The surface of the bacterial flagellar protein FliS covered by this nanobody is mostly helical, with a hydrophobic patch bordered by charged side chains. Every structure here was computed, and each effect reported reflects how a model rated the predicted interface, not a measurement.

FliS sequence: MVLLFEGAVRFLERARLALESRDTAAFHHNLNRADAILDELLATLDLSQGEIASRLQGIYVFCKRQLADARLARDSAAVARVARWLRELGEAFDAASRTLRSETGAHAPGGAVRA

Starting nanobody: QVQLQESGGGLVQAGGSLRLSCAASGSTDSIDLMGWYRQAPGKEREFVAGIFYPVGLLYADSVKGRFTISRDNAKNTVYLQMNSLKPEDTAVYYCAVALSILAVLVGFNSRDIDYWGQGTQVTVSS

Backbone model:
């Protein structure tokens, strides 16, 4: 999951560079790849997991709509904003994943500090 | 760097309606999450409604079906339409902005709010 967020961020950064160089084909290509990652994130959601999963679904759908609007308007700021949100989510999932491994006795030599 | 100005408060009879507005100014290009909190006398500030289009529209249970939040992104303005007002809705209403998407996941905790307005008084008489 964390790798999906990182991949999407990388594609969105490439899309912004493509806008700066006026490379329309690369812009659309990199947006398509980020959009495919958002589809994968949506496909892996389990809505029976309660309100947090429903909020994640809404965030992913919102990201896709923002990217669709940014494609039409060639809006670099909107692309950057989506990249920031996905980076924040990726960092939150990475932190939660490390905490879960510590609590389940995953092989780790040091203890995690709980907040 | 972000300044929030509320308007639209006032005195209204129970069953009445008010529309609050909050205009954001300053460094507004990163404002993704806007909402409303309220604080009644002697109580803690509580969440009322929040908007992060299209993730949406989050409402406190006590206002669901009566209040509607909306946003005009072109004007960086958020609105709170308050219908069927009750005396228990009496409070100072604060506009709020969060800069992090994580605020959506954790339910708009007041500690996650980055900017507050000065507040506007709403008084609902019985």
């Amino acid at each position: 999951m964390v790798l999906l967020f990182e991949g999407a961020v990388r594609f969105l950064e490439r899309a912004r560079l493509a806008l700066e160089s006026r490379d329309t084909a690369a812009f659309h290509h990199n947006l398509n790849r980020a959009d495919a990652i958002l589809d994968e994130l949506l496909a892996t959601l389990d809505l029976s997991q309660g309100e947090i999963a429903s909020r994640l679904q809404g965030i992913y759908v919102f990201c896709k709509r923002q990217l669709a609007d940014a494609r039409l308007a060639r809006d670099s700021a909107a692309v950057a904003r989506v990249a920031r949100w996905l980076r924040e989510l990726g960092e939150a999932f990475d932190a939660a994943s490390r905490t879960l491994r510590s609590e389940t006795g995953a092989h780790a030599p040091g203890g995690a500090v709980r907040a | 760097q972000v300044q929030l100005q509320e308007s639209g408060g006032g005195l209204v009879q129970a069953g009445g309606s008010l529309r609050l507005s909050c205009a954001a100014s300053g460094s507004t290009d990163s404002i993704d999450l806007m909402g409303w909190y309220r604080q009644a006398p002697g109580k803690e500030r509580e969440f009322v409604a929040g908007i992060f289009y299209p993730v949406g529209l989050l409402y406190a249970d006590s206002v669901k079906g009566r209040f509607t939040i909306s946003r005009d992104n072109a004007k960086n303005t958020v609105y709170l339409q308050m219908n069927s007002l009750k005396p228990e809705d009496t409070a100072v209403y604060y506009c709020a902005v969060a800069l992090s998407i994580l605020a959506v996941l954790v339910g708009f905790n007041s500690r996650d709010i980055d900017y507050w307005g000065q507040g506007t008084q709403v008084t609902v008489s019985s």

Numbering runs sequentially along each chain, with no antibody scheme. At the start, the binder's CDR3 laid Ile101, Val104 and Leu105 around FliS Ile59, while CDR2 covered FliS Phe62 and CDR1 reached FliS Arg81, Arg84 and Trp85. All changes below are in the binder, each made on the baseline, meaning the best design so far.

The first design was Val55Ile/Ile101His/Leu102His/Val104Ala. Ile101 had nestled against FliS Ile59, Trp85 and Leu89, and Val104 against Ile59. Val55 had grazed the target's Phe62, and Leu102 its Glu88, Leu89 and Ala92. The result was inferior by the score, and the model could not place it reliably. Polar histidines and a small alanine probably covered the hydrophobic patch poorly, though no single change can be blamed.

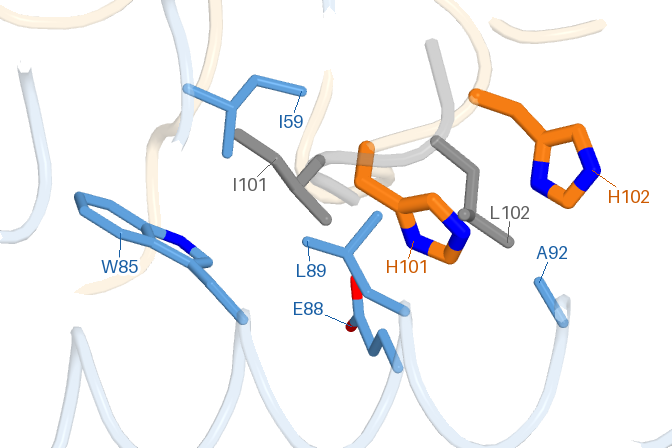
Ile101His and Leu102His overlaid on the earlier pose near FliS Ile59, Trp85, Glu88 and Leu89, with old side chains gray, new ones orange and target residues blue. Throughout, dashed lines are the polar contacts of just the one model drawn; only those that persist from model to model count as bonds in the text.

Ser30Arg replaced a CDR1 serine that lightly touched FliS Arg84. Computed binding stayed about level, and the baseline was kept. The arginine found no lasting partner, suggesting that this edge position contributed little.

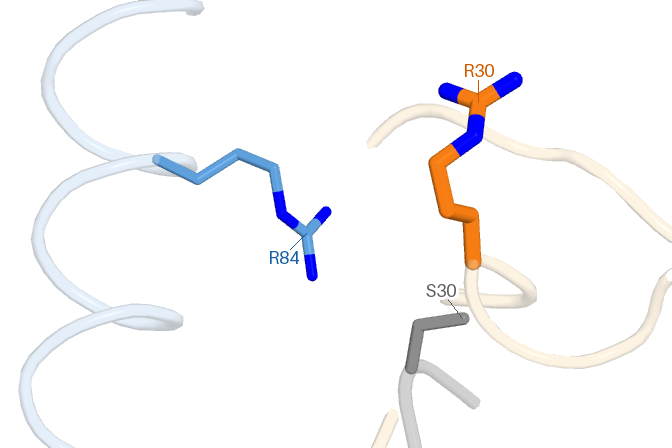
Ser30Arg beside FliS Arg84.

Tyr53Trp/Val55Ala altered CDR2 residues that both skimmed FliS Phe62. Predicted affinity hardly moved, and neither change was kept. The tryptophan settled against Phe62 while the alanine lost touch with the target, so a gain and a loss may have cancelled.

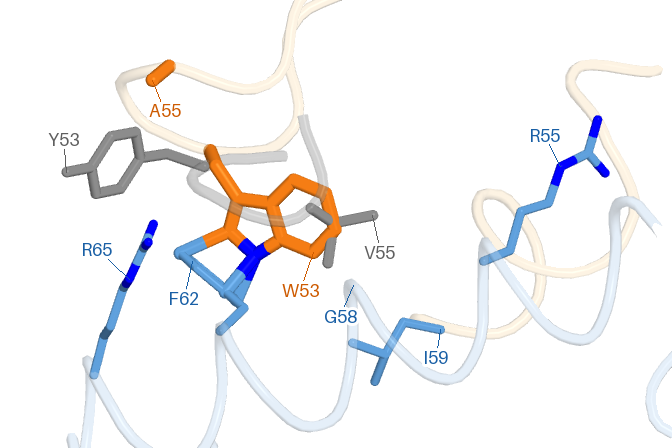
Tyr53Trp and Val55Ala near FliS Ile59, Phe62 and Arg65.

Next came Asp32Gly/Val55Ile/Leu99Val/Ser100Asp. Asp32 had formed salt bridges with FliS Arg81 and Arg84 and a hydrogen bond to Trp85. Leu99 had a backbone hydrogen bond with the target's Arg84, Ser100 hydrogen-bonded to its Glu88, and Val55 brushed its Phe62. This was a poorer predicted binder, with no dependable placement. Glycine cannot make salt bridges, and an aspartate at 100 would face the like charge of Glu88, so either could have contributed.

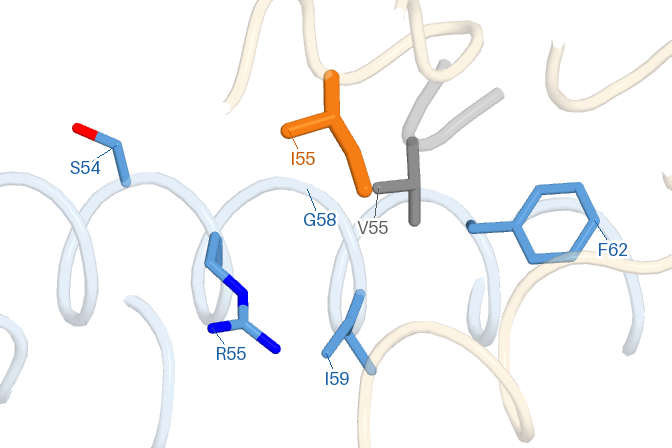
Val55Ile near FliS Gly58, Ile59 and Phe62.

Val55Pro changed only the valine at the edge of FliS Phe62. The design was roughly equal by the score and was not adopted. Proline rested on Phe62, and the target's Trp85 gained contact with binder Tyr53 while losing its packing with Asp32. Contacts seem to have been traded with no net benefit.

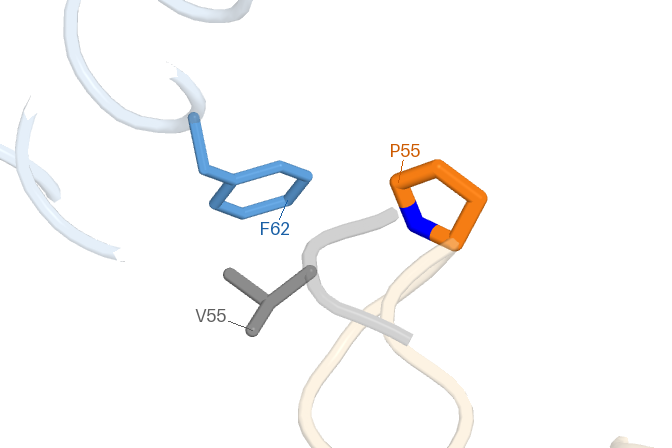
Val55Pro beside FliS Phe62, with the old binder overlaid on the new pose.

Tyr53Glu/Val106Ser replaced residues in marginal contact with FliS Phe62 and Arg55, respectively. Computed binding went up, and this became the baseline. Glu53 lay loosely by the target's Phe62 and Gln66, and Ser106 still only grazed its Arg55. Polar side chains may suit partly exposed positions, but the contacts do not explain the gain or show which change produced it.

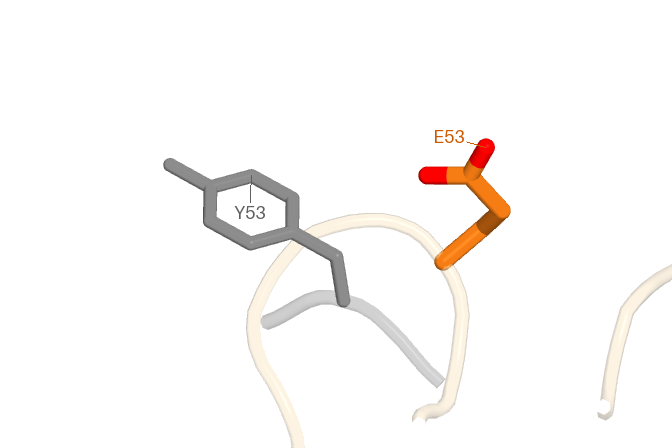
Tyr53Glu, with the old binder overlaid on the new pose and no target residue near enough to draw.

In Phe52Leu/Gly107Glu, the phenylalanine had lain against FliS Phe62 and the glycine had just reached FliS Arg55. Predicted affinity fell. Leu52 kept the Phe62 contact, and binder Leu102 gained one with the target's Leu89. Glu107 formed a salt bridge with Arg55, but also came close to FliS Glu51. Repulsion there may have outweighed the new bridge, although the leucine's share is unknown.

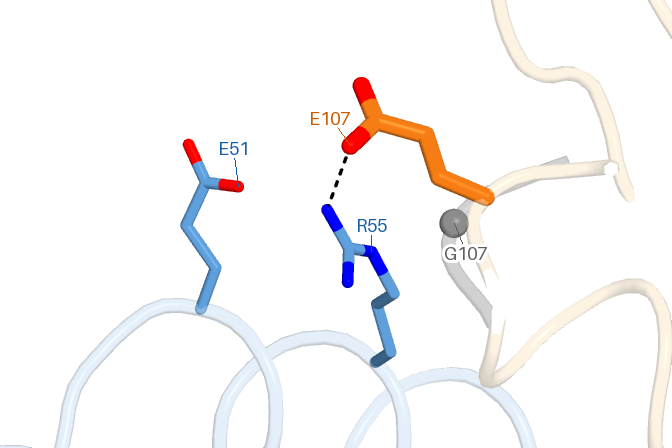
Gly107Glu with FliS Glu51 and Arg55.

Gly56Asn/Ile101Leu changed a CDR2 glycine with no regular target contact, along with the isoleucine seated among FliS Ile59, Trp85 and Leu89. The pair was predicted to impair binding severely, and the complex could not be modelled with confidence. Leucine is as hydrophobic as isoleucine but branches farther from the backbone, so this site may demand a particular shape. Losing the glycine could also have strained CDR2.

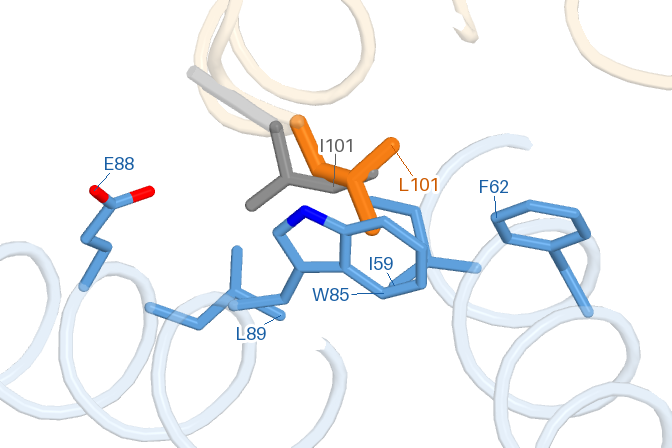
Ile101Leu among FliS Ile59, Phe62, Trp85, Glu88 and Leu89.

Asp32Asn/Leu99Phe/Ile101Leu/Val104Ser included the same change at 101. In this baseline, Asp32 paired with FliS Arg84 and leaned on Trp85, Leu99 skirted Arg84, and Ile101 and Val104 both covered the target's Ile59. Computed binding went down sharply, again leaving the pose uncertain. The design removed a charge, added bulk at 99 and put a polar serine over the hydrophobic patch, so Ile101Leu was only one of several plausible causes.

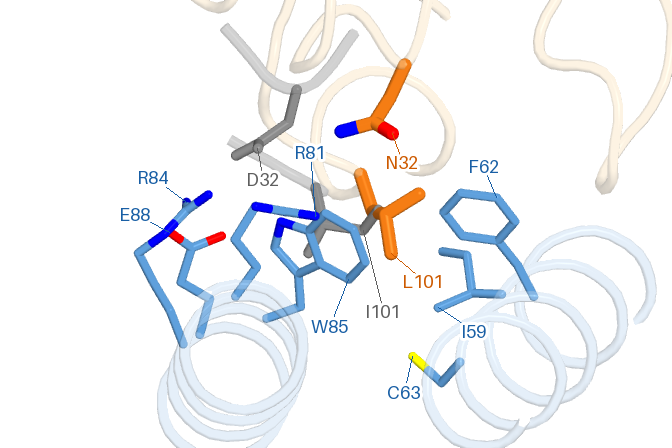
Ile101Leu and Asp32Asn near FliS Ile59, Arg81, Arg84, Trp85 and Glu88.

Phe52Trp/Pro54Glu/Leu105Arg/Gly107Arg involved both CDR2 and CDR3. Phe52 had covered FliS Phe62, Pro54 had brushed Gln66, and Gly107 had brushed Arg55. Leu105 had sat against the target's Ile52, Leu56 and Ile59. The design was far inferior by the score and gave no trustworthy pose. An arginine at 105 would push a charge into a hydrophobic site, and both new arginines would lie near FliS Arg55, though the CDR2 changes may have mattered too.

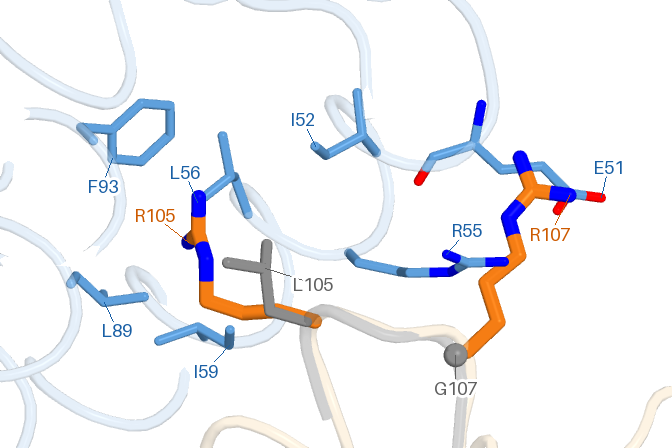
Leu105Arg and Gly107Arg overlaid on the earlier pose near FliS Glu51, Ile52, Arg55, Leu56 and Ile59.

Glu53Trp replaced the glutamate lying loosely by FliS Phe62 and Gln66. Predicted affinity rose, making this the new baseline. The tryptophan touched the same residues just as lightly, so the contacts offer little explanation. An aromatic ring may be a better neighbor for Phe62 than a carboxylate is. Trp53 had brought no net gain earlier, however, when Ala55 and Val106 accompanied it, so its value may depend on context.

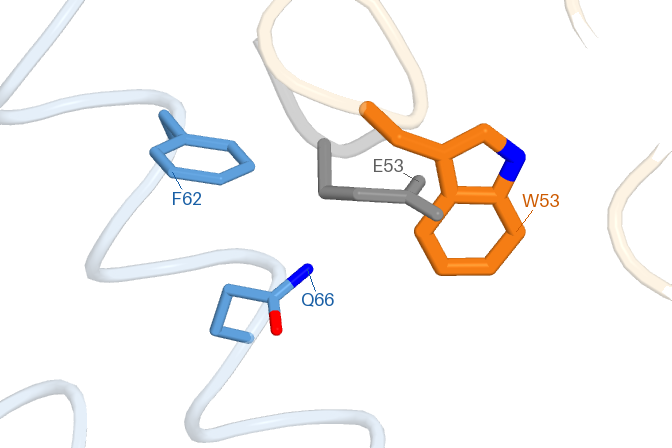
Glu53Trp near FliS Phe62 and Gln66, with the old binder overlaid on the new pose.

Leu105Val shortened the side chain that spanned FliS Ile52, Leu56 and Ile59. It made a poorer predicted binder. Valine retained the Ile52 contact and the backbone hydrogen bond with the target's Arg55, but no longer reached Leu56 or Ile59. As the only change, it suggests that this site needs leucine's reach as well as its hydrophobicity.

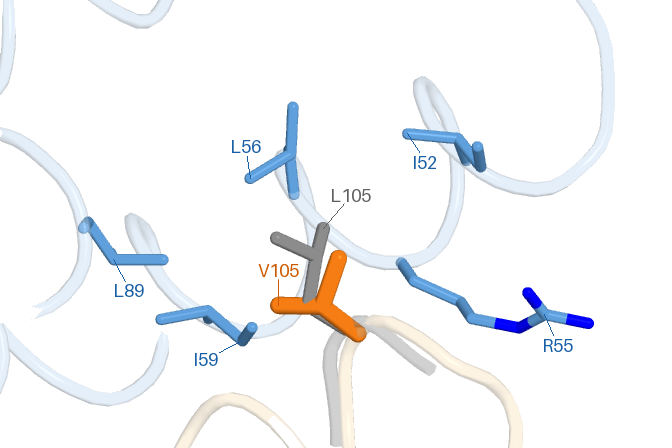
Leu105Val with FliS Ile52, Arg55, Leu56 and Ile59.

Pro54Leu/Leu58Ile/Leu99Lys/Gly107Ala followed. Pro54 had rested on FliS Phe62, Leu99 had a backbone hydrogen bond with Arg84, Gly107 skimmed Arg55, and Leu58 had no stable partner. Computed binding went down. Leu54 and Ile58 made no lasting contact, Lys99 only grazed the target's Glu88, and Ala107 stayed marginal. Binder Asp32 and Phe52 gained interactions with FliS Trp85, as did Trp53 with Phe62, but these apparently did not make up for the losses at 54 and 99.

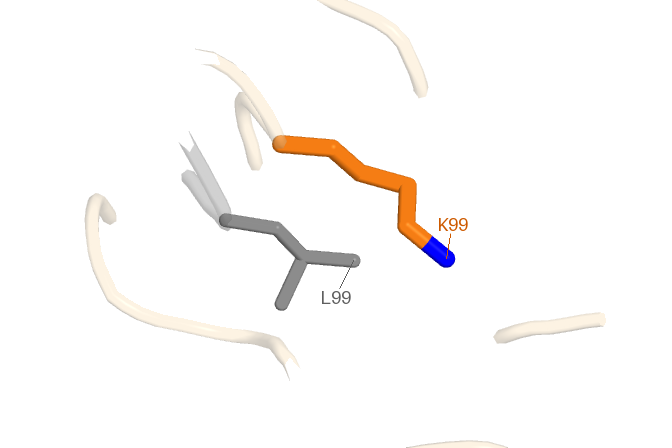
Leu99Lys, with no target residue near enough to draw.

Ser100Lys exchanged the serine hydrogen-bonded to FliS Glu88 for a positively charged residue. The change was predicted to impair binding. Lysine lay against Glu88 without forming either a hydrogen bond or a salt bridge. It was probably too long to aim its amine where the serine's hydroxyl had been, so opposite charge alone was not enough.

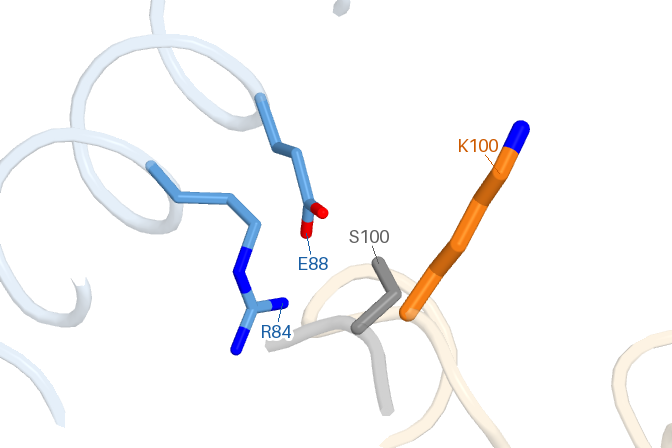
Ser100Lys near FliS Arg84 and Glu88.

Val104Ile added a methylene to the residue resting on FliS Ile59. Predicted affinity fell. The isoleucine met the same partner and gained no other. The contacts do not show why this was costly, but a snug space that valine already filled would account for it.

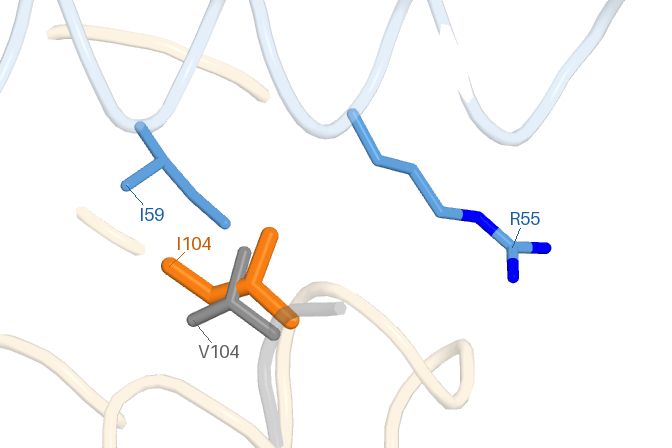
Val104Ile beside FliS Arg55 and Ile59.

Phe52Leu/Val55Ala/Leu58Glu/Asp112Arg came next. In the baseline, Phe52 lay against FliS Gly58 and Phe62, and Val55 against FliS Arg65, while binder Leu58 and Asp112 had no consistent target contact. This design was far superior by the score and became the baseline.

Leu52 now touched both Phe62 and Trp85 of the target, Ala55 skimmed Phe62, and Glu58 remained free. Arg112 hydrogen-bonded to the backbone of FliS Ala115, at the end of the modelled chain, and binder Ser106 also settled against that residue. Binder Asp32 gained a hydrogen bond to FliS Trp85, though it lost the Arg81 salt bridge and sat near the like-charged Glu88. Pro54 came off Phe62.

Engaging the target's tail and reaching both aromatic rings are plausible reasons for the gain. No change was isolated, however, and Leu52 and Ala55 had each appeared in a design that brought no improvement.

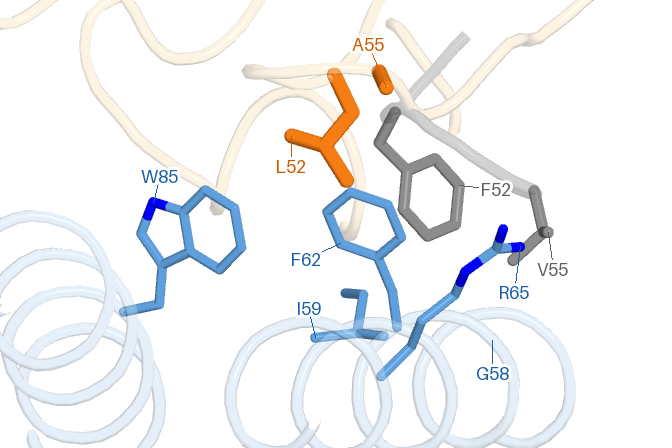
Phe52Leu and Val55Ala near FliS Gly58, Phe62, Arg65 and Trp85.

Leu52Arg/Ala55Thr replaced the leucine that spanned FliS Phe62 and Trp85 and the alanine at the rim of Phe62. Computed binding went down steeply. Arg52 kept the Phe62 contact but lost Trp85, while Thr55 lightly touched the target's Phe62 and Gln66. Placing a charge on this aromatic surface seems the likelier cause, though the threonine was not tested alone.

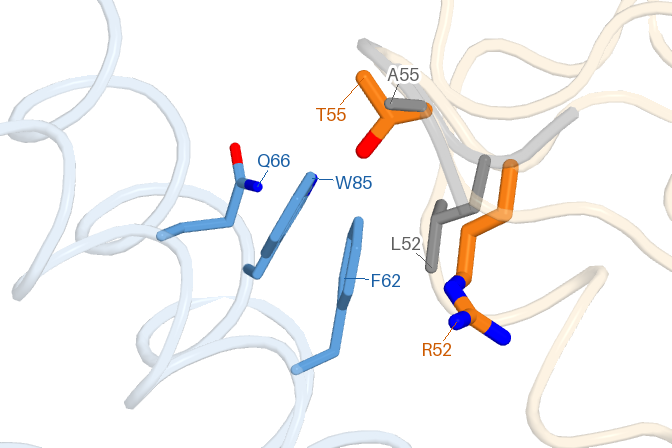
Leu52Arg and Ala55Thr with FliS Phe62, Gln66 and Trp85.

In Leu52Val/Leu99Asp/Leu105Met/Arg112Met, Leu52 had again spanned FliS Phe62 and Trp85, and Leu99 had skirted Arg84 and Glu88. Leu105 had contacted the target's Ile52, Leu56, Ile59 and Ala115, and Arg112 had bonded to the Ala115 backbone. This was a much poorer predicted binder. Val52 lost Trp85, and Asp99 stayed peripheral. Met105 gave up FliS Ile52 and Ala115 while picking up Leu89, and Met112 had no lasting partner. Several interactions present in the baseline vanished together, so the loss may well have been cumulative.

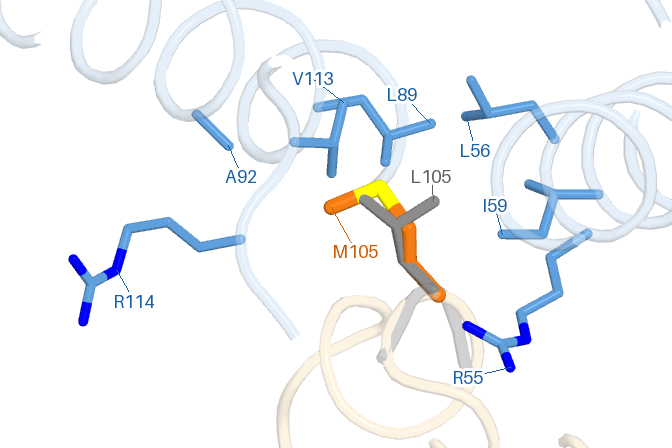
Leu105Met near FliS Arg55, Leu56, Ile59, Leu89 and Val113.

The best design overall was therefore the one that introduced Phe52Leu/Val55Ala/Leu58Glu/Asp112Arg, with Trp53 and Ser106 carried forward from earlier baselines. Its interface was modelled confidently, and its predicted affinity was far above that of the starting nanobody.

Final nanobody: QVQLQESGGGLVQAGGSLRLSCAASGSTDSIDLMGWYRQAPGKEREFVAGILWPAGLEYADSVKGRFTISRDNAKNTVYLQMNSLKPEDTAVYYCAVALSILAVLSGFNSRRIDYWGQGTQVTVSS

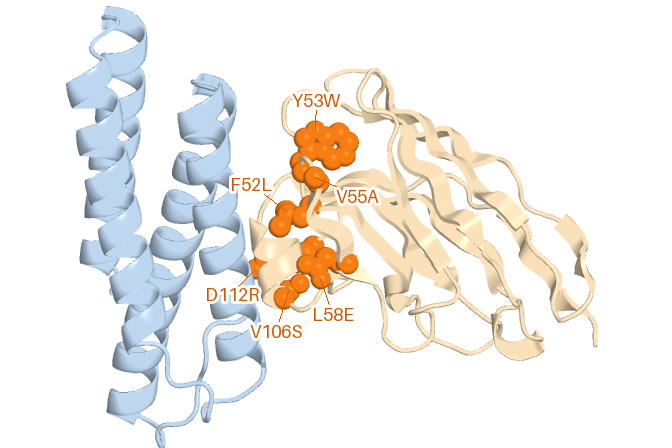
The final complex, with FliS pale blue, the binder pale orange and side chains that differ from the start as orange spheres.

For this face of FliS, the predictions favor a closely fitted hydrophobic CDR3: Ile101 against the target's Ile59, Trp85 and Leu89, Val104 on Ile59, and Leu105 reaching Ile52, Leu56 and Ile59. Backbone hydrogen bonds from 101 to FliS Glu88 and from 105 to FliS Arg55 accompany that core. Around it, they favor a short hydrogen-bonding serine at 100 for the target's Glu88 and an aspartate at 32 for its Arg84 and Trp85. The best combination also had a leucine at 52 spanning FliS Phe62 and Trp85, a tryptophan at 53 and an arginine at 112 reaching the target's tail.

The clearest things to avoid, each computed as a single change, are shortening Leu105, enlarging Val104 and putting lysine at 100. With less certainty, because other changes came along, the predictions also argue against replacing Ile101 or Asp32, putting charges at 52 or 105, and placing an acid at 107 beside FliS Glu51.